# Walking through a three-helix binder for a PEP-utilising enzyme mobile domain

The target is a bacterial PEP-utilising enzyme mobile domain-containing protein, and the sequence used here may be one domain of it. The structures are computed models, and every effect on binding reported below comes from a computed score of the interface, not from an experiment.

Target sequence: MGVAGSPGTVKGTARVILDPTDPYALEPGDILVAPLTDPSWTPLFLTAGAVVVDVGGQRSHAVIVSRELGLPCVISVTDGTKRITDGSEIEVNGSTGEVRIL

The binder is a minibinder of 80 residues that folds into three helices.

Starting design: RNRALNRRYRGMSPKDVDKLIERLYRTFADELEEDAEEQGKEDRERYIRRVRRIAKRNFRKVRRILIEYIREARREERRS

Predicted complex (target, then binder):
């Protein structure tokens, strides 16, 4: 479904977040599903179990921060924020770029 | 359910959490400066102020969440 950004595999609850200013959107260990991330999103990565973004490259904010923290990250999941249902269980494989809806 | 998060933060003290947040804040500051250059001079300061305010608030909240999460994980380890 996407491109590998940062290695690792995690199953968890998808949280589709469009606005980083909502402090209650992500519970610890949830999978952050976003259209893209910029520096204002960095604090959410601390509690995320994995990161999935619709848009991004290997130099994007999502990849850089995910690799620094050791988070699984999948990028370039076209329309992922529309295709992945908030609250659904998903498996993120940041080593292969696969995102599976469970 | 929180196994990946437990593994990532296992054994960290509040001081260790503060060091992690400081390191991430430095990465954030570097990225913010680069991103702000794309906004042009007149909008740069407004962009930086807004993003800093959002990030400061969110870092403070996430720090509290993370410390409580680590304390809960330590209690569970002692019981087992």
């Amino acid at each position: 479904m996407g491109v590998a950004g940062s290695p690792g595999t995690v199953k968890g609850t998808a949280r589709v977040i469009l606005d980083p200013t909502d402090p209650y959107a992500l519970e610890p260990g949830d999978i952050l599903v976003a259209p893209l991330t910029d520096p204002s999103w960095t604090p959410l990565f601390l509690t995320a179990g994995a990161v999935v973004v619709d848009v991004g490259g290997q130099r994007s904010h999502a990849v850089i921060v995910s690799r620094e923290l050791g988070l699984p990250c999948v990028i370039s999941v076209t329309d992922g924020t529309k295709r992945i249902t908030d609250g659904s269980e998903i498996e993120v494989n940041g080593s292969t770029g696969e995102v599976r809806i469970l | 359910r929180n196994r990946a998060l437990n593994r990532r933060y296992r054994g960290m003290s509040p001081k260790d959490v503060d060091k992690l947040i400081e390191r991430l804040y430095r990465t954030f500051a570097d990225e913010l400066e680069e991103d702000a250059e794309e906004q042009g001079k007149e909008d740069r300061e407004r962009y930086i102020r807004r993003v800093r305010r959002i990030a400061k608030r969110n870092f403070r909240k996430v720090r509290r969440i993370l410390i409580e999460y680590i304390r809960e994980a330590r209690r569970e380890e002692r019981r087992s």

In the model, all three helices touch the target. Helix 1 lies near the loops around Pro28 and Ala48 of the target, where the binder's Leu5 sits against Pro28, Gly29 and Thr47, and Tyr9 both covers Leu46 and hydrogen-bonds to its backbone. Helix 2 runs along two target helices: Leu20, Ile21 and Leu24 cover the target's Leu46, Arg23 forms a salt bridge with Glu68, and Phe28 rests on Pro39. Helix 3 adds Phe59, which nestles among Thr42, Pro43 and Leu46, while Arg57 and Asn58 hydrogen-bond to the backbone of the loop at Pro20 and Thr21. Each step below swaps one or two residues and compares the result with the parent, the best design so far.

1. The first step puts leucine in place of Asp35, on helix 2. This swap appears inconsequential for binding, as far as the model can predict, and the parent keeps Asp35. Asp35 only just reaches the target's Pro39. Leucine settles against that proline, and the binder's Leu24 picks up contacts with Thr42 and Glu68. One more greasy contact here is probably too small a change to matter.

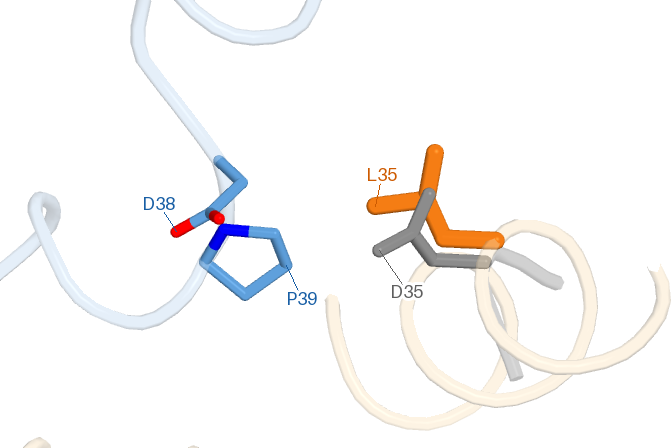
Leucine in place of Asp35 on the binder (old side chain gray, new one orange), near the target's Asp38 and Pro39 (blue). Each close-up shows one of several predicted models, with close polar atoms joined by dashes; the text follows the consensus of the predictions, so the two can differ.

2. This step puts isoleucine in place of Leu32, on helix 2, and histidine in place of Asn58, on helix 3. The interface with the target after the two swaps is plausibly less stable, by the model's estimate, so the parent stays. In the parent, Leu32 hardly meets Pro39, whereas Asn58 hydrogen-bonds to the backbone of Pro20 and rests against Pro43. The variant has no reliable predicted placement, so its new contacts cannot be read. Histidine's bulkier ring may fit poorly where asparagine sat, but the pair does not show which swap does the harm.

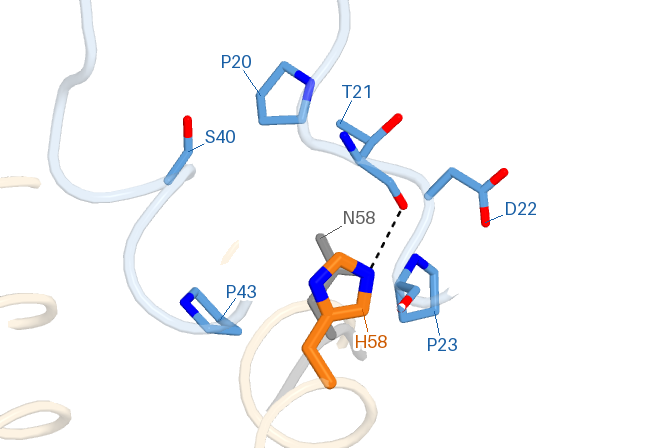
Histidine in place of Asn58, with the target's Pro20, Thr21, Asp22, Pro23, Ser40 and Pro43.

3. Here methionine goes in place of Arg57 and valine in place of Asn58, neighbours on helix 3. If we introduce both, what we will see is looser binding, according to the prediction, and neither is kept. The parent's Arg57 hydrogen-bonds to the backbone of Thr21, and Asn58 does the same at Pro20. Again the variant cannot be placed with confidence. A likely reason is that two greasy side chains cannot replace those hydrogen bonds, though the two losses are not separated.

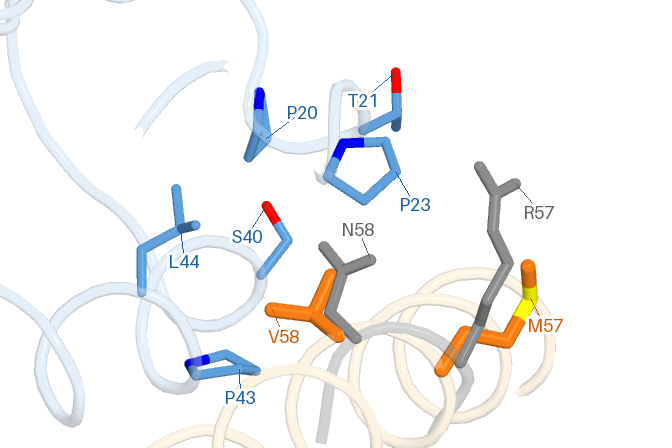
Methionine in place of Arg57 and valine in place of Asn58, laid onto the earlier design's pose, with the target's Pro20, Thr21, Pro23, Ser40, Pro43 and Leu44.

4. This step puts methionine in place of Phe28, on helix 2. If the swap is introduced into the binder, binding to the target is predicted to improve, and the new design becomes the parent. Phe28 touches only Pro39, while Met28 touches both Pro39 and Thr42. Around it, Leu24 reaches Glu68, Leu32 reaches Pro39, and Glu31 hydrogen-bonds to the backbone of His61. Methionine's flexible chain perhaps follows this surface more easily than a rigid ring does.

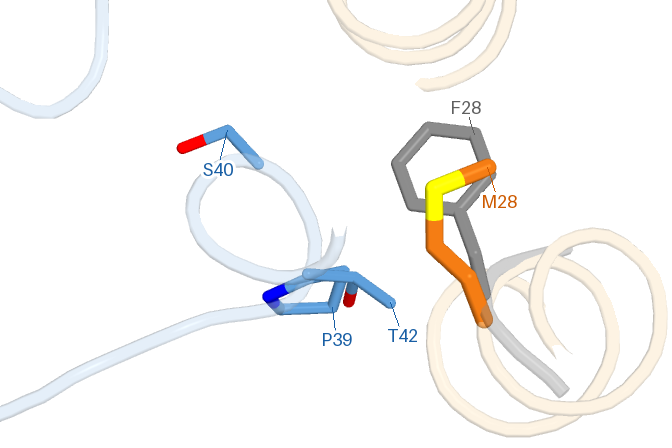
Methionine in place of Phe28, with the target's Pro39, Ser40 and Thr42.

5. Now arginine goes in place of Lys19, on helix 2, and glycine in place of Val51, on helix 3. As long as both are included, the binder is expected to track the parent closely, and the parent is left unchanged. Residue 19 has no steady contact with the target in either form. Val51 leans on Pro39 and Ser40, and glycine, with no side chain, gives that up. Asn2 also loses Gly29, Ile21 loses Leu46, and Glu31 loses its hydrogen bond at His61. The contacts alone do not explain why so many losses cost so little.

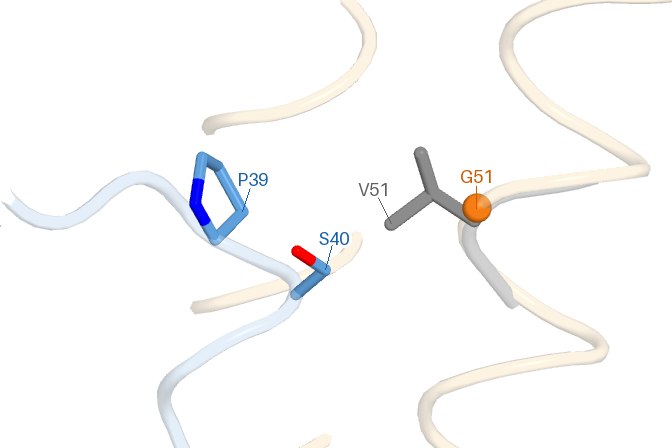
Glycine in place of Val51, with the target's Pro39 and Ser40.

6. This step puts asparagine in place of Leu5 and leucine in place of Asn6, so two neighbours on helix 1 trade identities. The pair appears beneficial to binding in the prediction, and both swaps are carried forward. Leu6 takes over the place against Pro28, Gly29 and Thr47, where Leu5 had touched the first two. Asn5 now hydrogen-bonds to the backbone of Lys11 and Gly29 and touches Val10. Nearby, Asn2 gains Gly12 and hydrogen bonds to Thr13, through both its backbone and its side chain. Ile21, Glu31 and Tyr69 each lose a contact. The trade seems to match a polar residue to exposed backbone and a greasy one to the proline, but the two were only tried together.

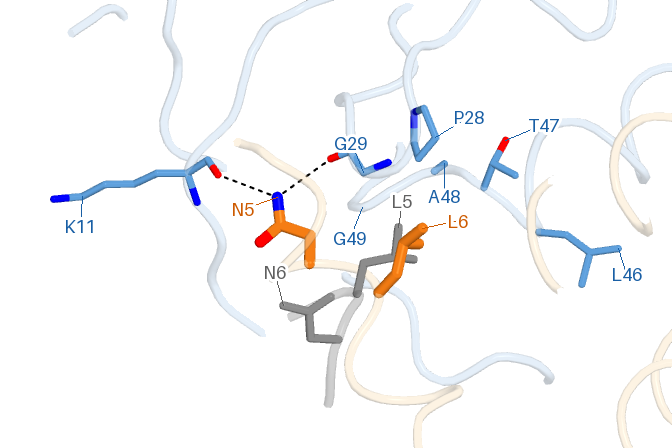
Asparagine in place of Leu5 and leucine in place of Asn6, with the target's Lys11, Pro28, Gly29, Leu46, Thr47, Ala48 and Gly49.

7. Here phenylalanine goes in place of Tyr9, on helix 1, and threonine in place of Val62, on helix 3. The interface with the target after these swaps is plausibly far less stable, in the model's view, and the parent stands. Phe9 still covers Leu46 but lacks the hydroxyl that let Tyr9 hydrogen-bond to its backbone. Val62 touches Pro43, Leu46 and Thr47, and Thr62 keeps only Leu46. The whole pose shifts, and Asn2 loses Gly12 and its bonds to Thr13, while Asn5, Tyr25 and Met28 make a few new contacts. Losing the hydroxyl and some greasy cover may both contribute, and nothing here divides the blame.

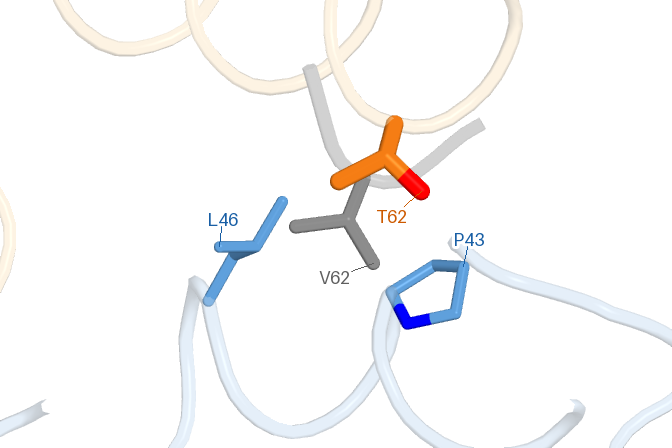
Threonine in place of Val62, the old binder laid onto the new pose, with the target's Pro43 and Leu46.

8. This step puts glutamine in place of Asn2, on helix 1, and tryptophan in place of Leu20, on helix 2. If we introduce the pair, what we will see is much looser binding, by prediction, so neither is kept. Asn2 is a busy residue in the parent: it touches Gly12 and Gly29 and hydrogen-bonds to the backbone of Thr13 and to the side chains of Thr13 and Asp30. Gln2 has no steady contact at all. Trp20 holds the same partners as Leu20, namely Leu46 and Leu69. The pose shifts, and Asn5 loses Val10 and its backbone bonds to Lys11 and Gly29. Glutamine's extra length or tryptophan's bulk could be behind the shift, and the pair cannot say which.

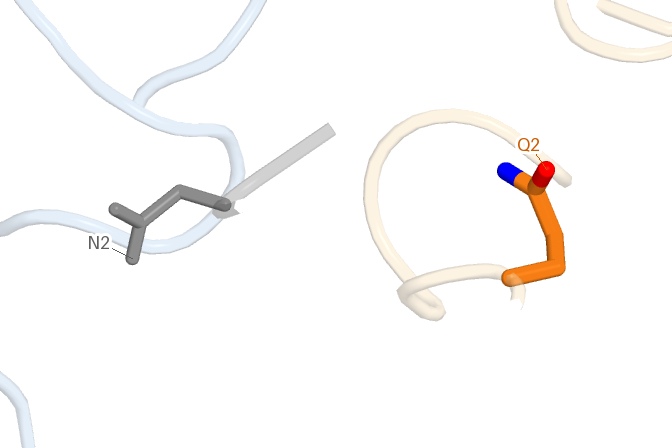
Glutamine in place of Asn2, the old binder laid onto the new pose, with no target residue close enough to be drawn.

9. Now methionine goes in place of Lys61, on helix 3. If the swap is introduced into the binder, predicted binding to the target will stay about the same, and the parent keeps its lysine. Lys61 lies against Pro23 and Tyr24, and Met61 keeps Pro23 but not Tyr24. Lysine's positive charge is probably not doing much here, since an uncharged chain of similar length serves about as well.

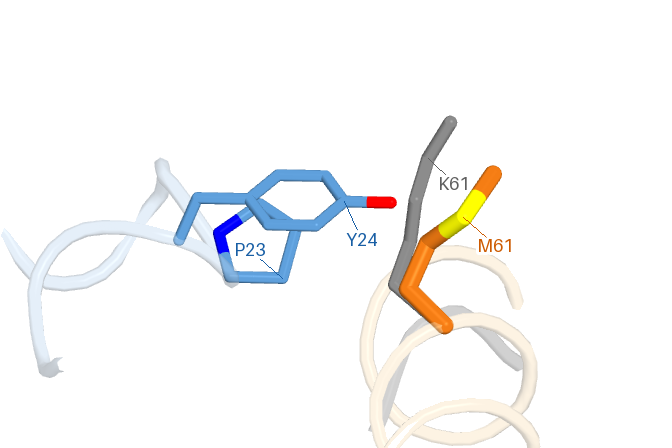
Methionine in place of Lys61, with the target's Pro23 and Tyr24.

10. This step puts arginine in place of Ala55, on helix 3. As long as it is included, the binder is predicted to underperform the parent by a wide margin, and Ala55 stays. The alanine sits close to Pro43 without making much of it, and the arginine variant has no dependable pose to inspect. A long, charged chain is probably a poor neighbour for a greasy proline in a tight spot.

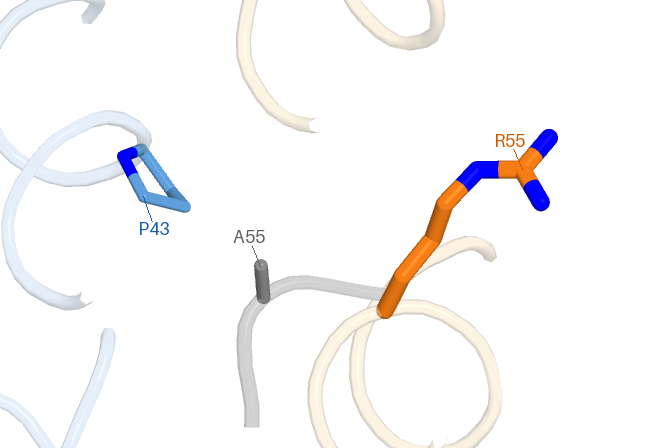
Arginine in place of Ala55, laid onto the earlier design's pose, with the target's Pro43.

11. Here isoleucine goes in place of Met28, on helix 2, and histidine in place of Phe59, on helix 3. The pair appears strongly detrimental to binding in the prediction, and the parent is unchanged. Met28 touches Pro39 and Thr42, and Phe59 fills the space among Thr42, Pro43 and Leu46. The variant cannot be placed reliably. Histidine's more polar ring may suit that greasy setting badly, but isoleucine changes at the same time.

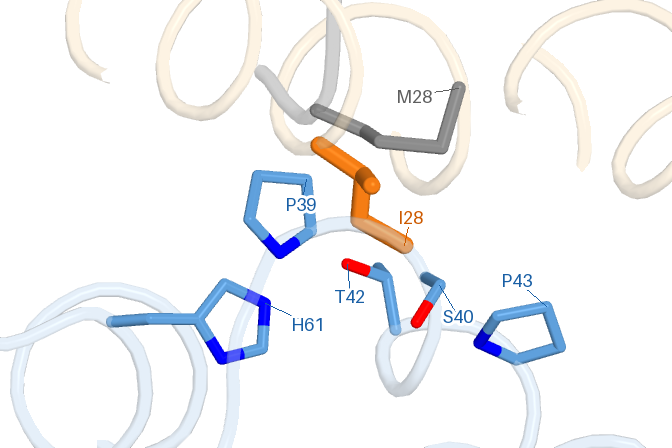
Isoleucine in place of Met28, laid onto the earlier design's pose, with the target's Pro39, Ser40, Thr42, Pro43 and His61.

12. This step puts threonine in place of Phe59, alone. The interface with the target after this swap is plausibly far less stable, the model suggests, so Phe59 remains. With a single change, the predicted loss belongs to this position. The new contacts are unreadable for want of a trustworthy pose, but threonine is small and partly polar, and likely leaves much of the space beside Thr42, Pro43 and Leu46 unfilled.

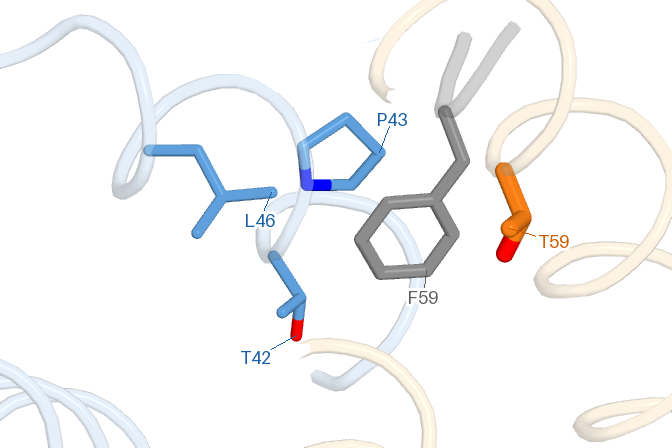
Threonine in place of Phe59, with the target's Thr42, Pro43 and Leu46.

13. Now proline goes in place of Leu24, in helix 2. If we introduce it, what we will see is much looser binding, as computed, and the parent keeps Leu24. That leucine touches Leu46, Glu68 and Leu69, and the variant offers no clear pose. Proline tends to break or kink a helix, so the swap likely disturbs the helix as well as removing a greasy side chain.

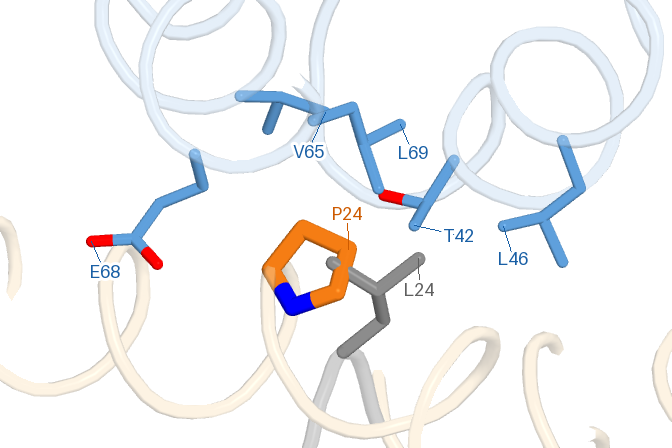
Proline in place of Leu24, with the target's Thr42, Leu46, Val65, Glu68 and Leu69.

14. This step puts lysine in place of Arg23, on helix 2, and histidine in place of Phe59, on helix 3. If both are introduced into the binder, binding to the target is predicted to weaken greatly, and the parent holds. Arg23 makes a salt bridge with Glu68, and Phe59 keeps its greasy contacts. The variant's placement is uncertain. Lysine retains the positive charge, so losing the aromatic packing at 59 is the likelier problem, although lysine is never tested alone.

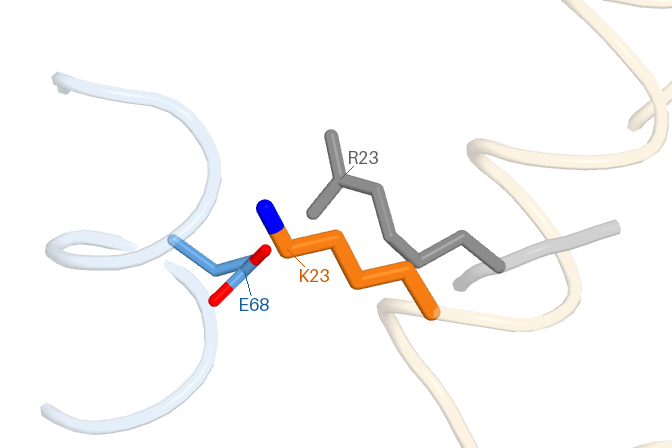
Lysine in place of Arg23, with the target's Glu68.

15. Here glutamate goes in place of Met28 and threonine in place of Ala29, side by side on helix 2. As long as both are included, the binder is expected to track the parent closely, and neither is adopted. Glu28 still touches Pro39 and Thr42, and residue 29 has no steady contact before or after. Leu24 gains Thr42 and Ile54 gains Ser40, while Asn2 loses its backbone bond at Thr13, and Arg23 and Leu24 lose packing against Glu68. The carbon part of glutamate's chain can probably stand in for much of methionine's.

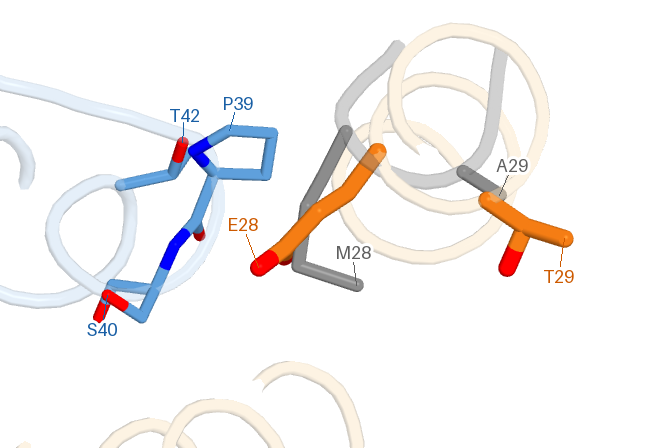
Glutamate in place of Met28 and threonine in place of Ala29, with the target's Pro39, Ser40 and Thr42.

16. This step puts methionine in place of Thr27, on helix 2, and leucine in place of Ala55, on helix 3. The pair appears highly beneficial to binding, by prediction, and the result is the new parent. Thr27 hydrogen-bonds to Glu68, and Met27 lies against it instead. Leu55 makes firm contact with Pro43, which Ala55 only approached. Ile21 regains Leu46, Leu24 reaches Thr42 and Met28 reaches His61, while Arg23 and Leu24 lose packing on Glu68 and Asn58 lets go of the Pro20 backbone. Leucine's greasy bulk beside the proline is a plausible source of the gain, but methionine arrives with it.

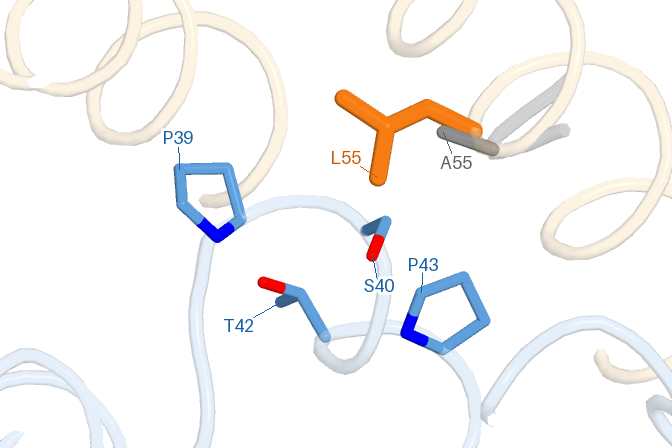
Leucine in place of Ala55, with the target's Pro39, Ser40, Thr42 and Pro43.

17. Now serine goes in place of Asn2, on helix 1, and tryptophan in place of Phe59, on helix 3. The interface with the target after these swaps is plausibly less stable, the prediction says, and the parent remains. Ser2 keeps Gly29 and the backbone bond at Thr13 but loses Gly12 and the side chains of Thr13 and Asp30. Trp59 holds all three of Phe59's partners. Asn58 moves its hydrogen bond from the backbone of Thr21 to that of Pro20, and Leu66 loses Leu46. Serine's shorter side chain probably reaches less, though tryptophan's bulk may also count.

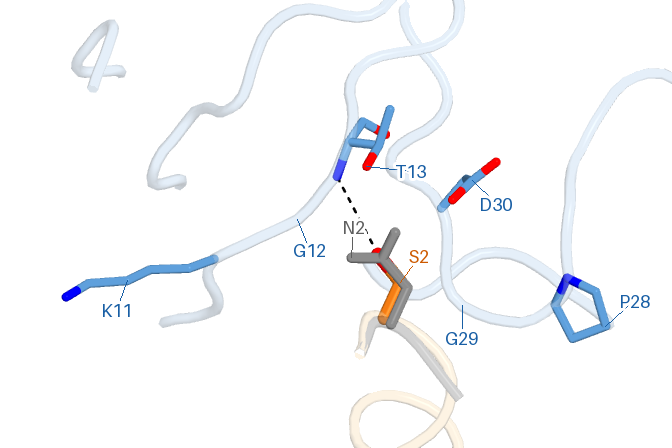
Serine in place of Asn2, with the target's Lys11, Gly12, Thr13, Pro28, Gly29 and Asp30.

The best design is therefore the one from step 16. It carries Asn5, Leu6, Met27, Met28 and Leu55, and it is predicted to bind far better than the start.

Final design: RNRANLRRYRGMSPKDVDKLIERLYRMMADELEEDAEEQGKEDRERYIRRVRRILKRNFRKVRRILIEYIREARREERRS

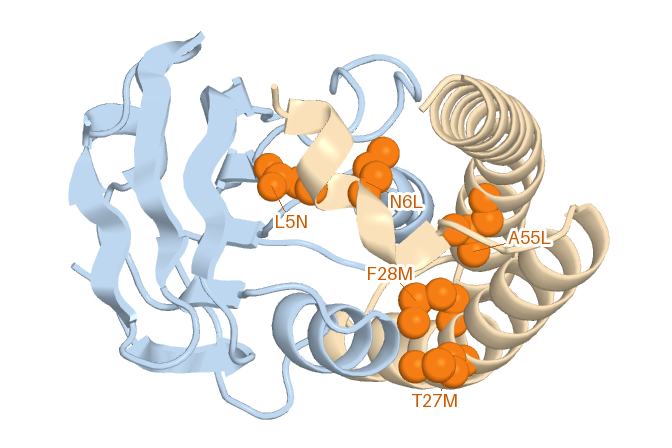
The whole final complex, target pale blue and binder pale orange, with the side chains that differ from the start shown as orange spheres.

What does this target want from a binder? The predictions favor a greasy centre with polar contacts at its edges. At the centre, the target's Thr42, Pro43 and Leu46 meet Phe59, and this position looks demanding: threonine alone is predicted to be very costly, histidine appears only in pairs that fare far worse, and even tryptophan comes in a weaker pair. Leu24 should stay greasy and helix-friendly, and proline is to be avoided there. At 55, beside Pro43, the predictions favor leucine, tested together with Met27, and speak clearly against arginine. At 28, methionine is favored over phenylalanine, and glutamate seems tolerable.

At the edges, the target offers backbone to bond with. Asparagine at 2 and 5 suits the strand around Lys11 to Thr13 and the loop at Gly29, with Leu6 covering Pro28. Longer or shorter replacements at 2 came in weaker pairs. Arg57 and Asn58 serve the loop at Pro20 and Thr21, and replacing them with greasy residues is best avoided, though they were never tested apart from other changes. Tyr9 and Val62 are also worth keeping, with the same doubt. Positions 35 and 61 look forgiving, and so, in its one paired test, does 51, so effort is better spent elsewhere.